The target is urease subunit beta from Nocardia farcinica.

Target sequence: MIPGEYLCADGVIEINPGRERIALDVVNTGDRPVQVGSHVHFPQANAALDFDRAAAHGCRLDIPAGTAVRFEPGLAQRVSLVPLAGTREVYGIGPNPPGKLDDPEGEQ

Starting binder sequence: QSLEEIIDEILEYVKSHFALVKEYKVDEQDLRDMGAELMALLSEFNLSPKAKRKLRNLHAKYLREIKKTGKIPPADEFIEILKSQ

Computed backbone of the complex, before any changes:
């Protein structure tokens, strides 16, 4: 335990930007499996999936990028969602701004 | 699972990627991740390697077009690839 021994904790591992994960129960009411990837706006997921789409607005599955969740027919499954604004869009105009501060474009 | 159901599932998938690229600022790594997500989906179906390659290439091309132009191309070419394999 040497004092000069650090982990790089500056927004790497334990820092959440204050974004709340939400949890929803999802039921596949269809008769076929449905797969939803990490880069899918979750309210636009297959209509056979039954869940609170208004609560999911602006969110994606909270899973590793490039992966997906498979929803089996008739199975209820609880998923975690995160806001799309929390994805890797960090160098667009600065550290995760809403684009409303000093943003000259996309301001509406 | 019928071909039409496979087509519908793939189209829903790619349309979700297209909408995300149109509405959010995404970088090249995001586009590659979307490509990996598509390939994982395609592996669930009995598709020829040639069809998978055509779908992957078309998907990547369209993501770049949407990022550049803001316009979502029609998905008809995806359907043609799937029906022709």
């Amino acid at each position: 335990m040497i004092p000069g021994e650090y982990l790089c904790a500056d927004g790497v591992i334990e820092i959440n930007p204050g974004r709340e994960r939400i949890a929803l129960d999802v039921v596949n009411t269809g008769d076929r499996p449905v797969q939803v990837g990490s880069h899918v706006h979750f309210p636009q997921a297959n209509a056979a999936l039954d869940f609170d789409r208004a609560a999911a607005h602006g969110c994606r599955l909270d899973i590793p990028a490039g992966t997906a969740v498979r929803f089996e027919p008739g199975l209820a499954q609880r998923v975690s969602l995160v806001p799309l604004a929390g994805t890797r869009e960090v160098y667009g105009i600065g550290p995760n701004p809403p684009g409303k501060l000093d943003d000259p474009e996309g301001e509406q | 699972q019928s071909l039409e159901e496979i087509i519908d599932e793939i189209l829903e998938y790619v349309k979700s990627h297209f909408a995300l690229v149109k509405e959010y600022k995404v970088d090249e790594q995001d586009l590659r991740d979307m490509g990996a997500e598509l390939m994982a989906l395609l592996s669930e179906f009995n598709l020829s390697p040639k069809a998978k390659r055509k779908l992957r290439n078309l998907h990547a091309k369209y993501l770049r077009e949407i990022k550049k132009t803001g316009k979502i191309p029609p998905a008809d070419e995806f359907i043609e690839i799937l029906k022709s394999q």

All structures and outcomes here are computed predictions, with nothing measured in the laboratory.

## Step 1: S16Q

S16Q, in the binder's first helix, raises predicted affinity and becomes the baseline. The starting design has no reliable placement on the target, whereas this variant settles with Gln16 against target Val40. Glutamine is longer than serine, and its extra reach probably lets the helix meet a surface that serine cannot.

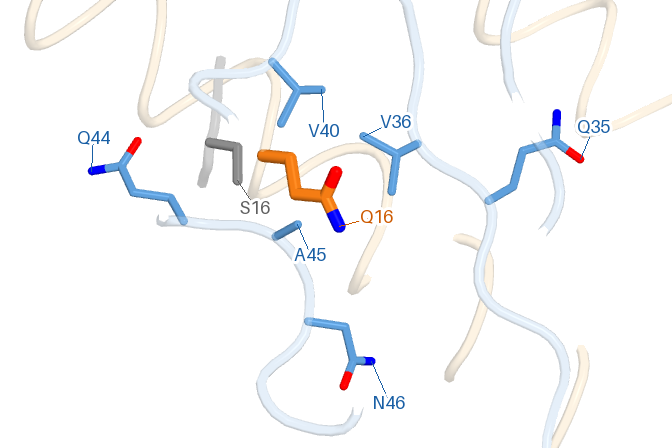
S16Q, with the old side chain in gray, the new one in orange, and target residues including Val40, Gln44 and Asn46 in blue. Here and below, any dashes link polar atoms that lie close in one sampled model; some don't hold up in repeat predictions, and the text doesn't count them.

## Step 2: A36H/E37H

With A36H/E37H in the second helix, predicted affinity falls sharply. In the baseline, binder Ala36 rests on target Gly66, while binder Glu37 hydrogen-bonds to the backbone of target Ser38, His39 and Gly66 and to the Ser38 and His39 side chains. The variant has no dependable binding mode. Bulky histidine rings seem ill suited to a site fitted to a methyl group and a carboxylate, though either replacement could be responsible.

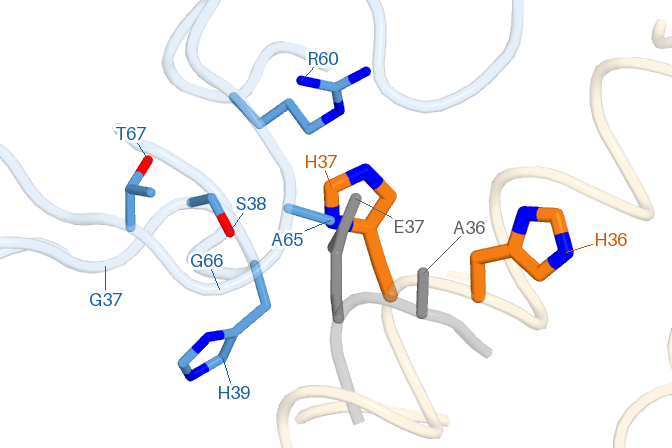
A36H/E37H beside target Gly37, Ser38, His39, Gly66 and Thr67.

## Step 3: A40Q

Predicted affinity holds about level with A40Q, and the baseline keeps alanine. On the binder's second helix, Ala40 only grazes target Gln35; glutamine also brushes target Gly66, Thr67 and Ala68. Elsewhere, gains such as a salt bridge from binder Asp27 to target Arg88 accompany losses such as the hydrogen bond from binder Glu23 to target Gln44. The position appears to have room for a longer side chain without rewarding it.

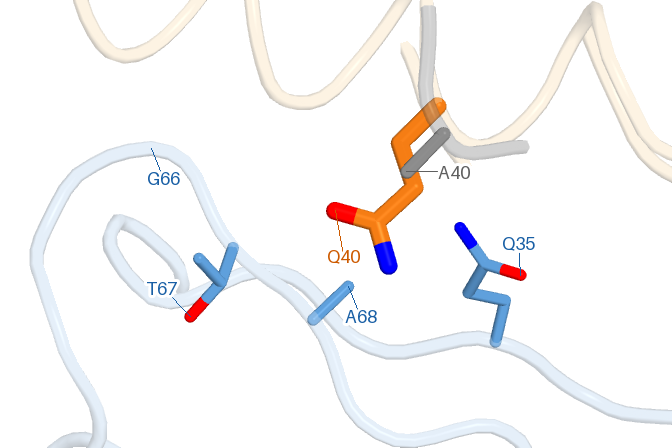
A40Q with target Gln35, Gly66, Thr67 and Ala68.

## Step 4: E37L/A40Q

E37L/A40Q brings a large fall in predicted affinity, and the binder can no longer be placed with confidence. Since A40Q alone is tolerated, the loss points to binder position 37. Leucine is close to glutamate in size, but its side chain cannot accept hydrogen bonds, which probably leaves the polar groups around target Ser38 and His39 without a partner.

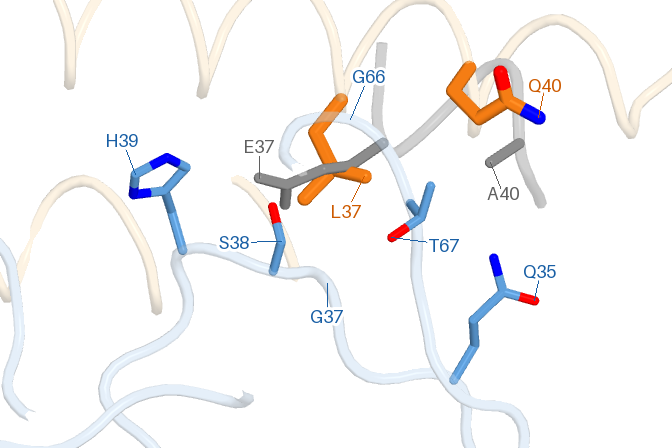
E37L/A40Q among target Gln35, Ser38, His39 and Gly66.

## Step 5: A19Y/M34N

Predicted affinity drops steeply with A19Y/M34N. In the baseline, Ala19 on the binder's first helix lightly meets target Gln44, and Met34 on the second lies against target His39. The variant's placement is uncertain. Asparagine may withdraw a flexible, nonpolar support from the histidine ring, or tyrosine may crowd its surroundings; this pair cannot distinguish the two.

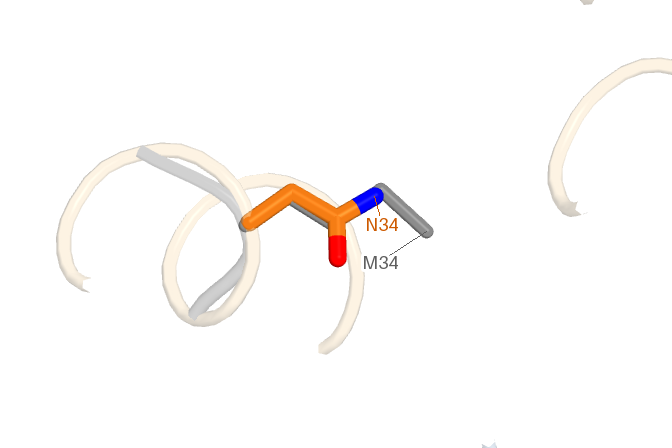
M34N, with the previous binder overlaid on the new pose and no target residue near enough to draw.

## Step 6: D33E

D33E, in the second helix, lowers predicted affinity greatly. Binder Asp33 sits against target His39 and Ala65, but with glutamate no well-defined complex emerges. The charge is unchanged, so the added methylene group is presumably hard to accommodate in this particular baseline.

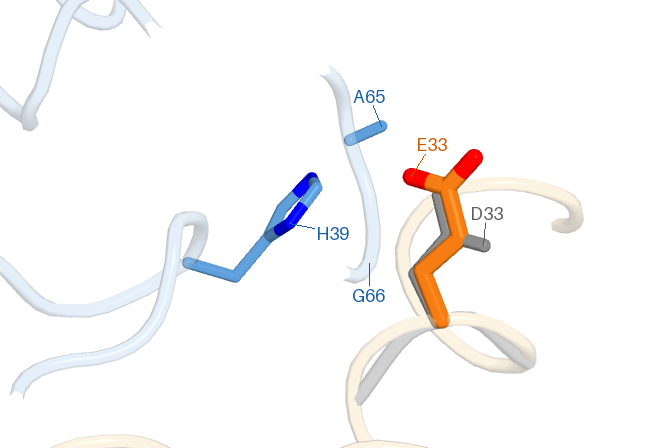
D33E near target His39, Ala65 and Gly66, with the previous binder overlaid on the new pose.

## Step 7: L20F/D33E

With L20F/D33E, predicted affinity rises sharply, and both replacements enter the baseline. On the binder's first helix, Leu20 contacts target His39, His41 and Leu84; Phe20 instead lies against His39, Val40 and Leu84. Binder Glu33 retains the aspartate's contacts, reaches target Gly66 and hydrogen-bonds to target His39.

Only L20F separates this variant from the preceding one, so phenylalanine makes the difference when Glu33 is present. Its broad ring may seat the binder on the nonpolar patch in a way that lets the longer acid fit. L20F is not tested alone, which leaves open whether Glu33 adds anything over aspartate.

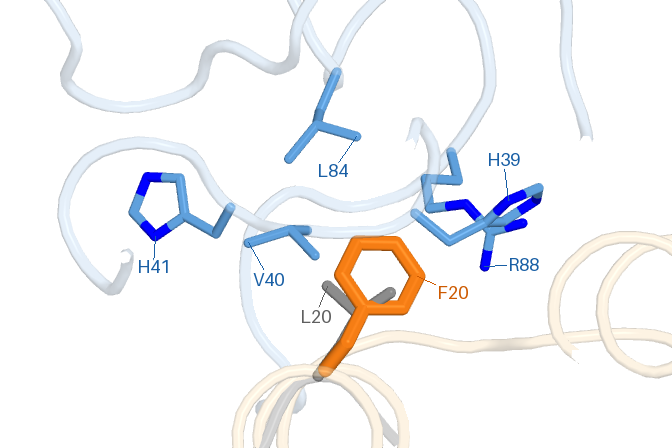
L20F near target His39, Val40, His41 and Leu84, with the previous binder overlaid on the new pose.

## Step 8: E12D

Predicted affinity falls with E12D in the first helix. Binder Glu12 touches target Asn46, and the shorter aspartate keeps that contact while adding a hydrogen bond. Elsewhere, binder Glu4 gains a salt bridge to target Arg32, but binder Glu37 loses its bond to the target His39 backbone and binder Glu44 parts from target Arg70. The local gain may come at the expense of more valuable contacts on the second helix.

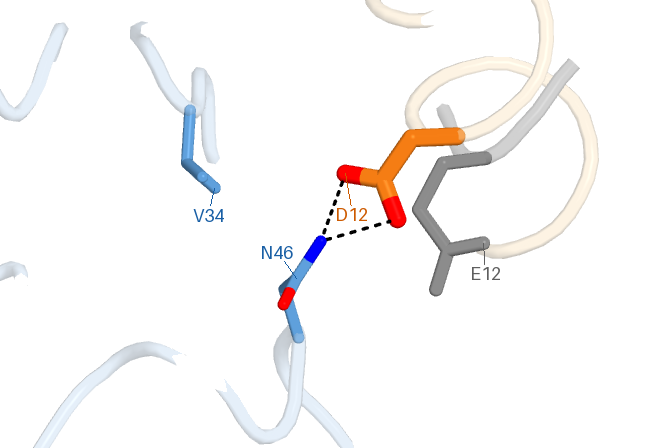
E12D with target Val34 and Asn46.

## Step 9: E23L/E33T

E23L/E33T sends predicted affinity far below the baseline. Beforehand, binder Glu23 on the first helix only skims target Gln44, whereas binder Glu33 hydrogen-bonds to target His39 and contacts Ala65 and Gly66. Afterwards, no reliable arrangement remains. Short, branched threonine probably cannot span the same distance as glutamate, although the leucine may also contribute.

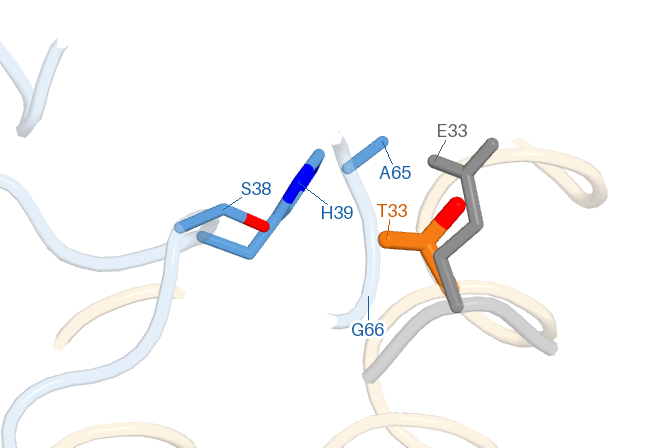
E33T with target Ser38, His39, Ala65 and Gly66.

## Step 10: K25D

K25D, in the loop after the first helix, reduces predicted affinity. Binder Lys25 makes glancing contact with target Arg88 and Glu89, while aspartate finds no lasting partner. The binder shifts: its Gln16 gains a hydrogen bond to the target Gln44 backbone, but its Asp8 and Glu9 lose their salt bridges to target Arg32 and Arg70, respectively. Reversing a peripheral charge seems able to disturb distant pairings.

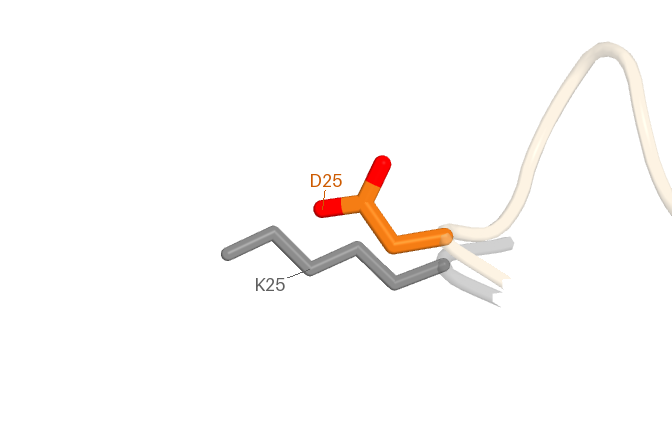
K25D, with the previous binder overlaid on the new pose and no target residue within drawing range.

## Step 11: T69W

A steep fall in predicted affinity follows T69W. Thr69, on the binder's third helix, has no persistent contact with the target, yet the tryptophan variant lacks a credible docking position. The contacts do not explain this result; the large ring might disturb the binder's own fold.

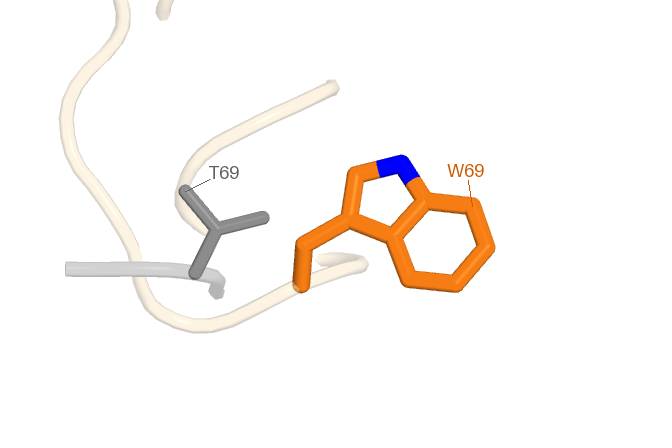
T69W, with the previous binder overlaid on the new pose and no target residue close enough to show.

## Step 12: Y13F

Predicted affinity rises with Y13F, which joins the baseline. On the binder's first helix, Tyr13 lies against target Gln35 and Val36, while Phe13 keeps only Gln35. Binder Glu12 also loses touch with target Asn46, so added contacts cannot account for the gain. One possibility is that the tyrosine hydroxyl gives up water on binding without finding a partner, a cost that phenylalanine avoids.

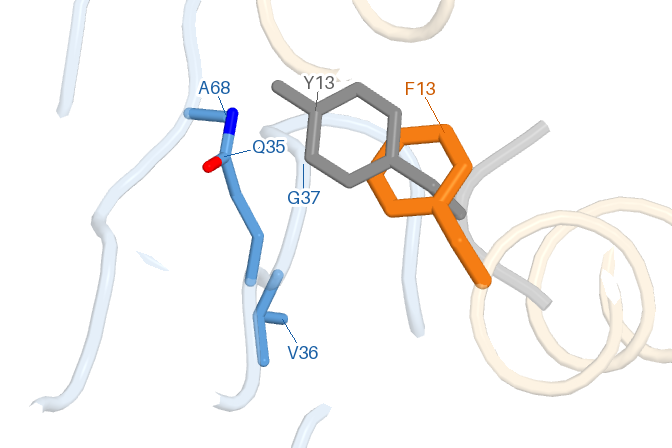
Y13F with target Gln35, Val36, Gly37 and Ala68.

## Step 13: H17E/E33D

H17E/E33D cuts predicted affinity heavily and leaves the binder's position unresolved. In the baseline, His17 on the binder's first helix just reaches target His39 and Val40, and binder Glu33 hydrogen-bonds to His39. Shortening the acid may break that bond, but aspartate is tolerated in the earlier Leu20 baseline. A new charge beside nonpolar target Val40 is therefore also a plausible cause.

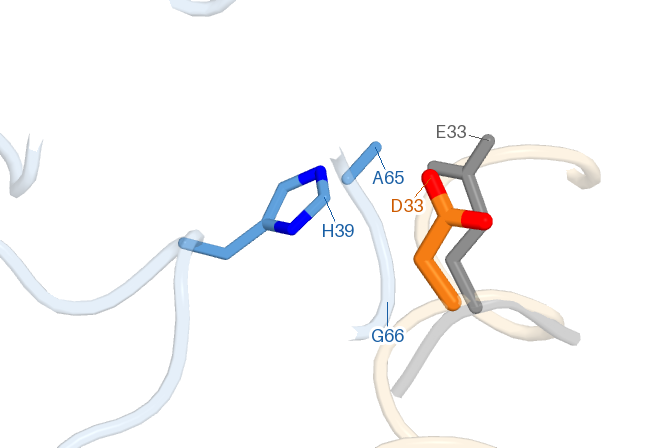
E33D near target His39, Ala65 and Gly66, with the previous binder overlaid on the new pose.

## Step 14: M34S/E37Y

With M34S/E37Y, predicted affinity falls a long way, and no convincing complex is found. The pair removes both the binder methionine that rests on target His39 and the carboxylate that bonds to target Ser38, His39 and Gly66. Serine is probably too small for the first role and tyrosine too bulky for the second, though their effects are not separated.

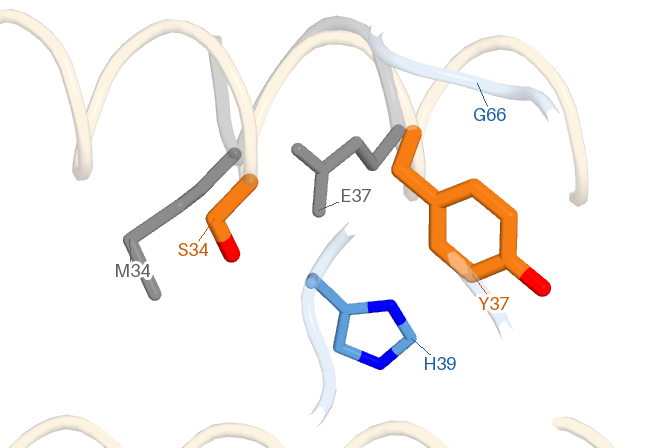
M34S/E37Y near target His39 and Gly66, with the previous binder overlaid on the new pose.

## Step 15: E44Q

E44Q leaves predicted affinity essentially unchanged and is not carried forward. Glu44, on the binder's second helix, forms a salt bridge with target Arg70; glutamine stays against the arginine without the charge pairing. Among other changes, binder Asp27 gains a salt bridge to target Arg88 but approaches the like-charged target Glu105. The original bridge may be worth little, or its loss may be offset.

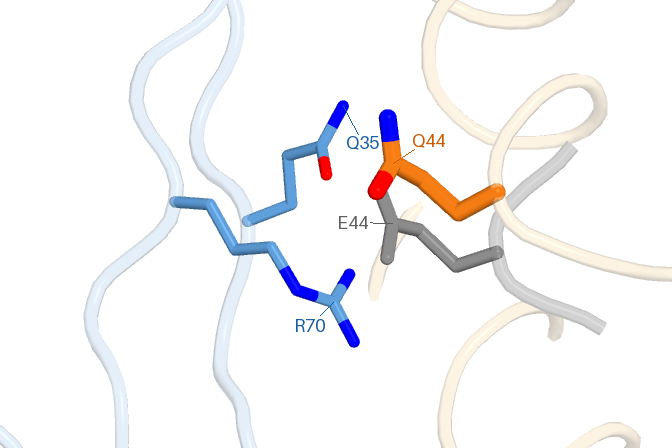
E44Q with target Gln35 and Arg70.

## Step 16: D30H

Predicted affinity stays about the same with D30H, so the baseline stands. Asp30, on the binder's second helix, hydrogen-bonds to target His39, whereas histidine only leans on it. Binder Glu33 and Glu37 also lose some contact with His39, while binder Phe20 gains target His41 and binder Lys22 pairs with target Asp103. These exchanges may roughly cancel.

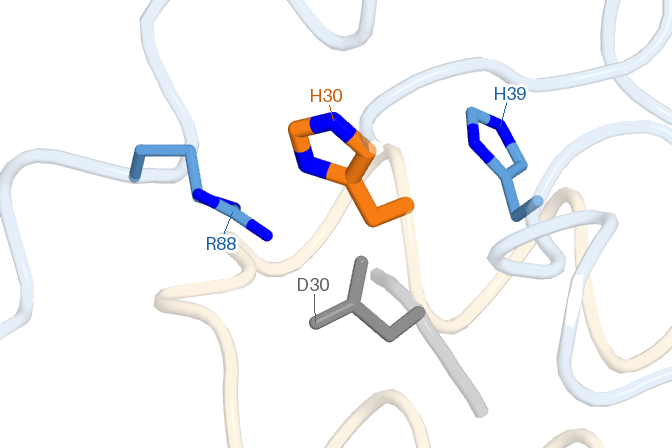
D30H with target His39 and Arg88.

## The resulting design

The best design carries Y13F/S16Q/L20F/D33E. Its interface is confidently modelled, and its predicted affinity is far above that of the start.

Final binder sequence: QSLEEIIDEILEFVKQHFAFVKEYKVDEQDLREMGAELMALLSEFNLSPKAKRKLRNLHAKYLREIKKTGKIPPADEFIEILKSQ

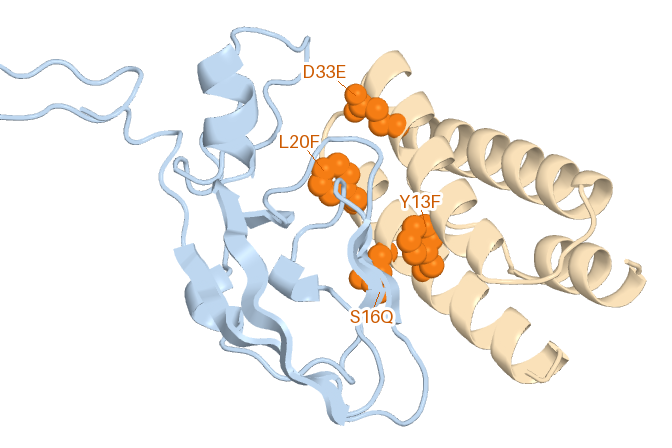
The whole final complex, with the target in pale blue, the binder in pale orange and the side chains that differ from the start as orange spheres.

## What the target favors

The predictions favor a binder whose first two helices converge on target His39. On the second helix, Glu37 supplies a carboxylate to target Ser38, His39 and Gly66, and every variant replacing it loses heavily, though each carries another replacement too. Around it, the favored binder has a small Ala36 against target Gly66 and a nonpolar Met34 against His39. Binder Glu33 hydrogen-bonds to that histidine, but is favored only alongside Phe20.

On the first helix, the preferred side chains are phenylalanine at 20 against target His39, Val40 and Leu84, glutamine at 16 reaching target Val40 and the Gln44 backbone, and phenylalanine at 13 against target Gln35. Binder Asp8 and Glu9 complement target Arg32 and Arg70, while binder positions 30, 40 and 44 each tolerate the replacement tried.

The predictions argue against shortening binder Glu12, reversing the charge of Lys25 or placing tryptophan at 69. They also favor judging a replacement by the whole interface, since a new hydrogen bond can accompany a fall in predicted affinity and a lost contact can accompany a rise.